Substitutions in a minibinder against conopressin/conophysin

The target was conopressin/conophysin, isoform 2, from Conus monile.

Target sequence: QPTRQCMSCGPDGVGQCVGPSVCCGLGLGCLMGTPETEVCQKENESSVPCAISGRHCGMDNTGNCVADGICCVEDACSFNSLCRVDTDQEDSVSARQELLTLIRRLLVNRQYD

Starting binder, 67 residues: NKMFASKEEEYELILSIRNDMAEEYQKMLSEAPASEVAEEEIEDLKEFQQMTAAKQKEFDEWKASQQ

Predicted complex (target, then binder):
Amino acid sequence: QPTRQCMSCGPDGVGQCVGPSVCCGLGLGCLMGTPETEVCQKENESSVPCAISGRHCGMDNTGNCVADGICCVEDACSFNSLCRVDTDQEDSVSARQELLTLIRRLLVNRQYD
Amino acid sequence: NKMFASKEEEYELILSIRNDMAEEYQKMLSEAPASEVAEEEIEDLKEFQQMTAAKQKEFDEWKASQQ
């Protein structure tokens, strides 16, 4: 198992590298292909394994919450409501609108468009 | 241990997360009383799913063009 934390990235180091071009943080979401993710390429070059820090999630608690609503397990990530950091629990309509907002924020800084 | 081997795997990860979130949104809509679900919400979900599928197709074509 990895024994060290993966590199910090993003504004003020609030995120962590989850891939060579992917930086995620609870207040950040996930950035892909931006200048803030360039440092993560060094993590990809390292032969020393690292661990993503965060609350455990997923099957058998083998994953970690890397951003609001996002759980990553080794080589896959998925939405997981247990990873939501929602301090204001409103009605179900508000919860759906917050989720839609999260969905729209992914890939906003992608060059594959 | 690297989390991902290539940019292709990273892009697929992001698309996979978008699909998972859309599925959760769809579940929320199906569990809510019909009187509380606006047609706009259903159309937004369809639009998002279509955009994600289009991006997946673009990515698959890009991968096929690689040597």
């Amino acid at each position: 198992q990895p024994t060290r934390q993966c590199m910090s990235c993003g504004p003020d180091g609030v995120g962590q590298c989850v891939g060579p071009s992917v930086c995620c943080g609870l207040g950040l979401g996930c950035l892909m292909g931006t200048p803030e993710t360039e440092v993560c390429q060094k993590e990809n070059e390292s032969s020393v394994p690292c661990a993503i820090s965060g609350r455990h999630c997923g099957m058998d608690n083998t994953g970690n919450c890397v951003a609001d609503g996002i759980c990553c397990v080794e080589d896959a990530c998925s939405f997981n409501s247990l990873c939501r950091v929602d301090t204001d629990q409103e009605d179900s309509v508000s919860a759906r609108q917050e989720l839609l907002t999260l969905i729209r924020r992914l890939l906003v800084n992608r060059q594959y468009d | 241990n690297k989390m991902f081997a290539s940019k292709e795997e990273e892009y697929e990860l992001i698309l996979s997360i978008r699909n998972d979130m859309a599925e959760e949104y769809q579940k929320m809509l199906s569990e809510a009383p019909a009187s509380e679900v606006a047609e706009e919400e259903i159309e937004d979900l369809k639009e998002f799913q279509q955009m994600t599928a289009a991006k997946q197709k673009e990515f698959d074509e890009w991968k096929a063009s690689q040597q």

All structures and binding effects described here were computed, not measured in a laboratory.

The first variant, M3F, ranked about level with the starting design, which remained the incumbent, or best design so far. It exchanged a flexible methionine in the binder's N-terminal loop for an aromatic ring. Neither design could be placed reliably on the target, so there were no contacts to compare.

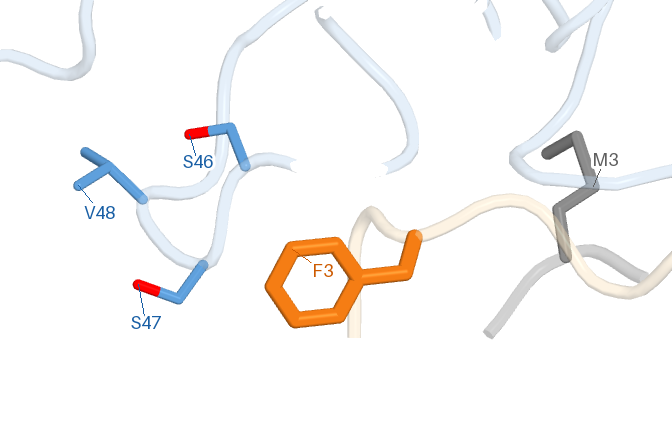
M3F near target S46, S47 and V48, with the old binder laid onto the new pose, the old side chain in gray, the new one in orange and target residues in blue. Throughout, dashed lines are the polar contacts of just the one model drawn; the text counts only contacts that most of the models share.

A5M ranked higher and became the incumbent. The binder now had a well-defined placement, with the new methionine in its N-terminal loop resting against target P20 and D75. The longer nonpolar side chain probably helped anchor the loop by covering surface that alanine could not reach.

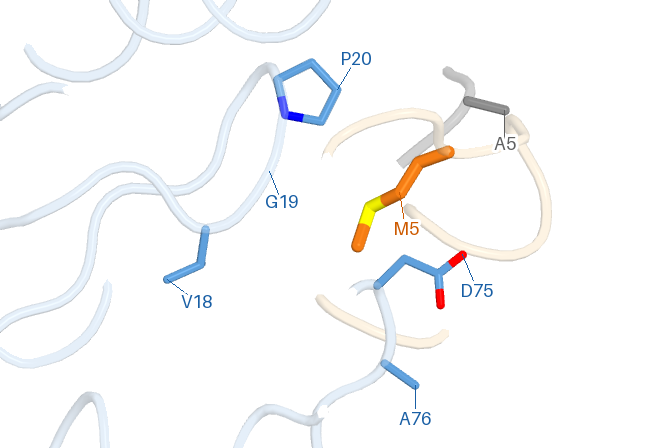
A5M with target V18, G19, P20, D75 and A76.

R18M was predicted to weaken binding. The arginine, in the binder's first helix, had only grazed target M32 and L106, yet with methionine the binder's placement became uncertain. Its charge may have mattered more than those light contacts suggested.

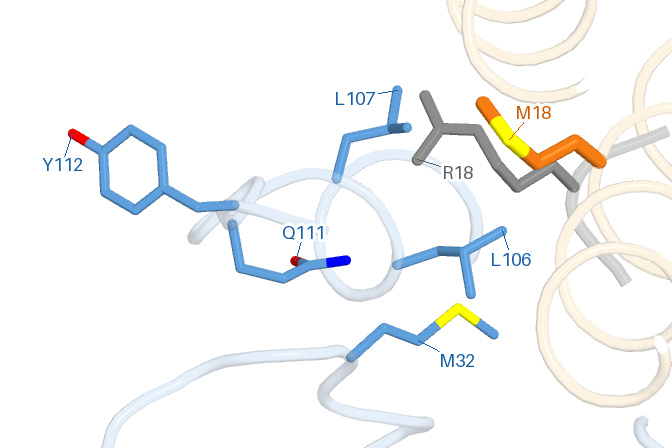
R18M with target M32, L106, L107, Q111 and Y112.

E40W, in the binder's second helix, ranked lower than the incumbent. The glutamate had sat just within reach of target R104, and the tryptophan variant gave no dependable complex. An acid plausibly suited that positively charged neighbor better than a bulky, neutral ring did.

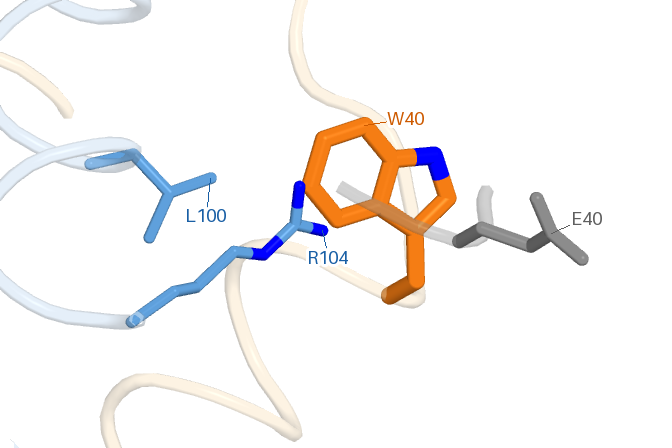
E40W with target L100 and R104.

M3F+F4N+E10D left predicted affinity essentially unchanged and was not kept. Binder M3 had lain against target C17, V18, G19, E43 and C50; phenylalanine retained these and added C6, P20 and N44. Binder position 4 brushed target N44 both before and after. In the first helix, the shorter D10 kept a hydrogen bond to target S21 but lost the one E10 had made to its backbone. Gains and losses may have canceled out.

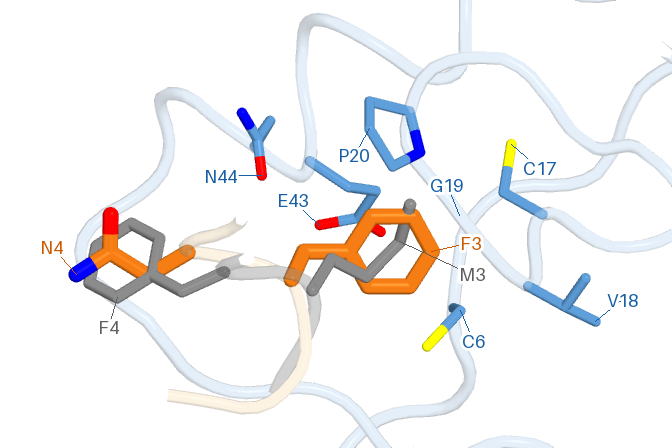
M3F+F4N with target C6, C17, V18, G19, P20, E43 and N44.

With K2I, predicted affinity fell. The lysine in the binder's N-terminal loop had leaned on target C50, and after the substitution no reliable arrangement emerged. Isoleucine, which branches close to the backbone, may have fitted this spot less readily than flexible lysine.

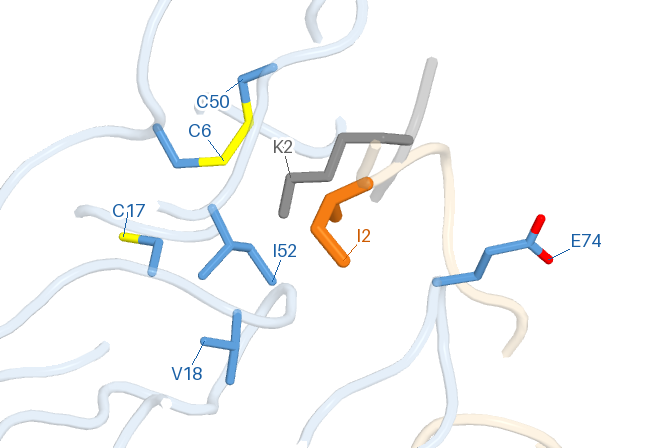
K2I with target C6, C17, V18, C50, I52 and E74.

T52L ranked worse. This swap of a small polar residue for a larger hydrophobic one in the binder's second helix left the complex poorly defined. The threonine had made no consistent contact with the target, so the contacts did not explain the loss.

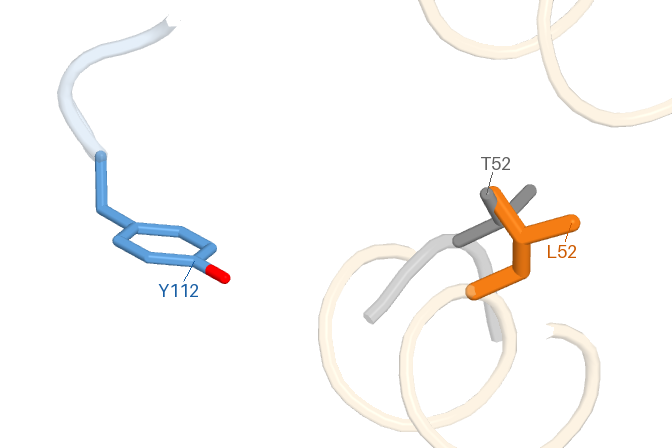
T52L with target Y112.

L13I+Y25D+E41S was expected to be a far weaker binder, and it could not be positioned with confidence. In the incumbent's first helix, L13 had touched target V22 and C77, while Y25 had covered target R96, L99, L100 and I103. In the second helix, E41 had formed a salt bridge with target R96 and touched L100. Putting a small acid in place of a ring on that largely hydrophobic patch was probably costly, as was removing the salt bridge, but no single substitution could be blamed.

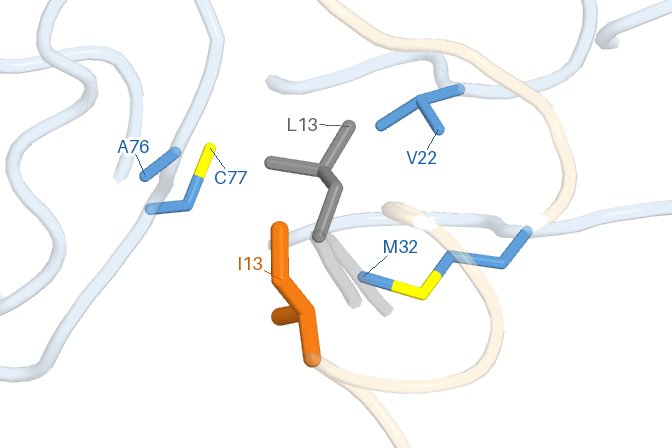
L13I with target V22, M32, A76 and C77.

E10N made no appreciable difference to the ranking, so the incumbent stayed. Like aspartate earlier, asparagine kept the contact with target P20 and a hydrogen bond to S21, while losing the bond to the S21 backbone. This suggested that a negative charge was dispensable here. Elsewhere, binder N1 gained hydrogen bonds to target N44 and E45, while binder M3 lost some packing.

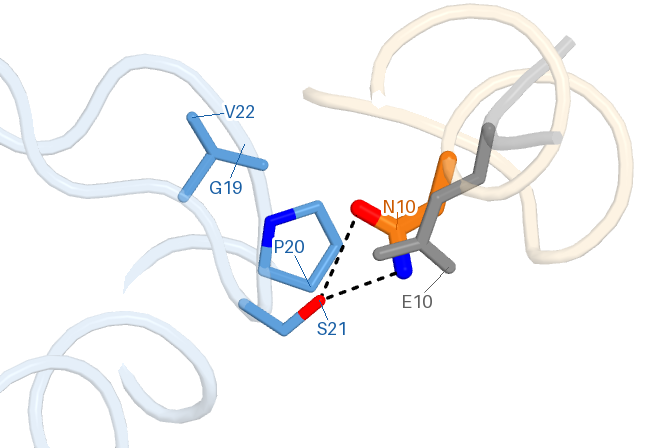
E10N with target G19, P20, S21 and V22.

M3H+E40Q+K55W ranked lower. The binder shifted, and its more polar H3 left the methionine's site around target V18 to hydrogen-bond with the backbone of target S46 and S47. Binder Q40, like the glutamate, only skimmed target R104. Binder W55 reached target R110 and Y112, where lysine had had no lasting partner, but binder S16 lost its hydrogen bond to target C77. The shift may have cost more than the new contacts returned, though the substitutions' effects could not be separated.

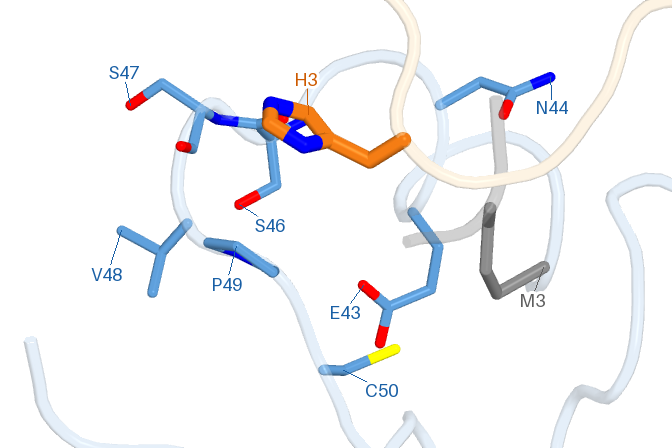
M3H with target E43, N44, S46, S47, P49 and C50.

F4N+D20S+D44T was predicted to strengthen binding greatly, and all three joined A5M in the new incumbent. Binder N4 made a backbone hydrogen bond to target N44, which phenylalanine had only brushed. In the first helix, S20 kept the aspartate's contact with target F79, added S78 and hydrogen-bonded to the F79 backbone. In the second helix, T44 settled against target L100, giving up the aspartate's contact with target L107 and its salt bridge to R104. Binder E40 now paired with that arginine instead.

Small, neutral side chains may have suited the surfaces around target F79 and L100 better than acids did. The credit belonged to the set, however, and F4N had appeared earlier without forming that hydrogen bond.

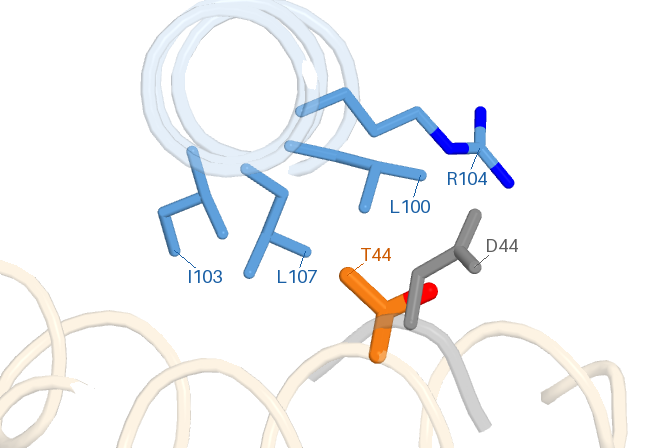
D44T with target L100, I103, R104 and L107.

N4T ranked slightly worse than the new incumbent. The backbone hydrogen bond to target N44 gave way to glancing contacts with N44 and S46. Threonine's branched side chain may have nudged the binder loop out of the shape that supported the bond.

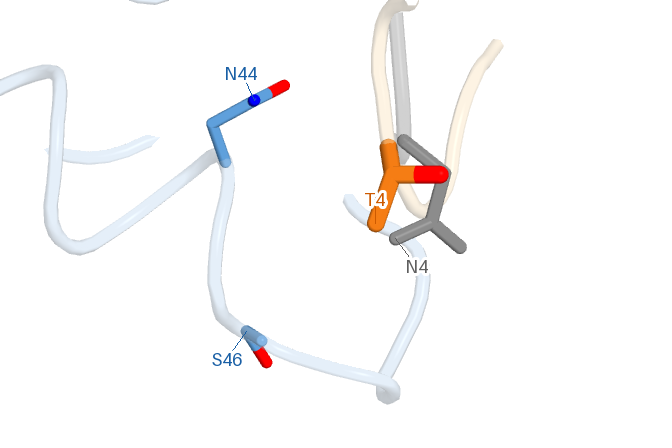
N4T with target N44 and S46.

Predicted affinity rose slightly with A54D, which was carried forward. Neither alanine nor aspartate at this second-helix position touched the target consistently, so direct contacts did not account for the gain. Binder M21 newly met target I70, and binder M51 met target L106, hinting at a small indirect adjustment.

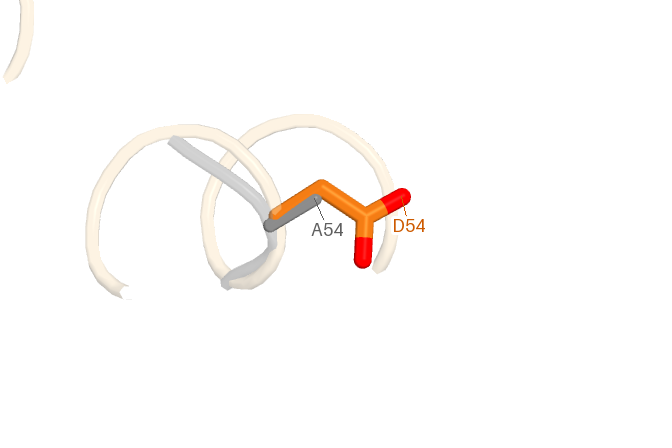
A54D, with no target residue close enough to be drawn.

K2I, applied to this updated incumbent, was predicted to weaken binding. The lysine had rested on target P49, with its backbone hydrogen-bonded to that of target C50. Isoleucine instead occupied the patch at target C17, V18, G19 and E43, while binder M3 moved toward target S46 and S47 and binder N1 took over bonding to C50. The loop seemed to have slipped by one residue, perhaps because isoleucine competed for the methionine's site.

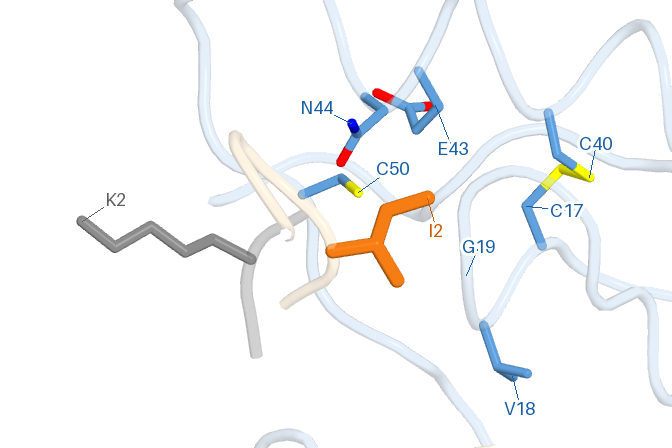
K2I with target C17, V18, G19, E43, N44 and C50.

K2T ranked slightly lower. Threonine preserved the contact with target P49 but not the backbone pairing with C50, and binder N4 lost its hydrogen bond to target N44. As with isoleucine, branching near the backbone may have disturbed the loop's fit.

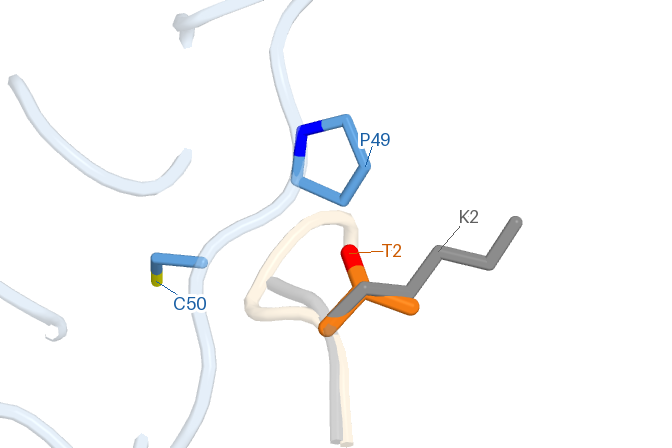
K2T with target P49 and C50.

The best design overall was F4N+A5M+D20S+D44T+A54D, which ranked far above the start and had a confidently predicted interface.

Final sequence: NKMNMSKEEEYELILSIRNSMAEEYQKMLSEAPASEVAEEEIETLKEFQQMTADKQKEFDEWKASQQ

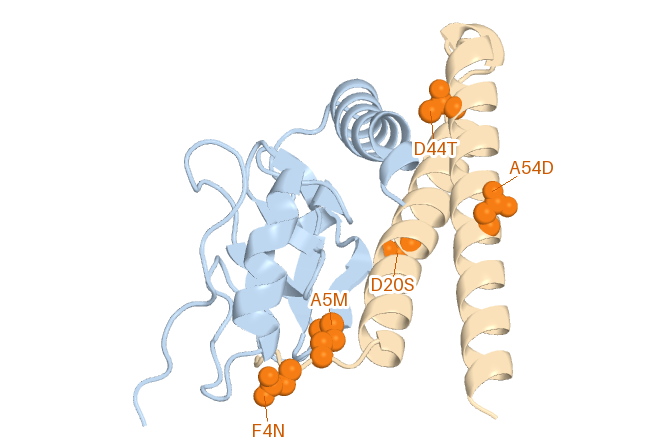
The whole final complex, with the target in pale blue, the binder in pale orange and the side chains that differ from the start as orange spheres.

Against this target, the predictions favored an N-terminal binder loop that combined nonpolar packing with backbone hydrogen bonds. Methionine at position 5, beside target P20 and D75, gave the clearest gain from a single substitution. Position 3 suited a hydrophobic side chain near target V18 and C50, while unbranched K2 and N4's small amide accompanied backbone bonds to target C50 and N44, respectively.

Along the binder's helices, the modeled interface relied on hydrophobic L13, I14 and I17 around target V22, M32 and C77, and on large nonpolar or aromatic M21, Y25, M28, F48 and M51 against the target helix bearing L99, I103 and L106. None of these was varied alone. The predictions also favored a hydrogen-bonding side chain at position 10 and, as a set with N4, small neutral residues at 20 and 44. Charges were matched, with binder E40, E41 and E47 facing target R104, R96 and R110, and binder R18 and K55 facing target D113. Aspartate at 54 was slightly preferred to alanine.

The predictions argued against isoleucine or threonine at binder position 2, threonine at 4, and the hydrophobic replacements tried at 18, 40 and 52. They also disfavored the combinations that displaced residue 3 from its patch or removed both the Y25 ring and the E41 salt bridge.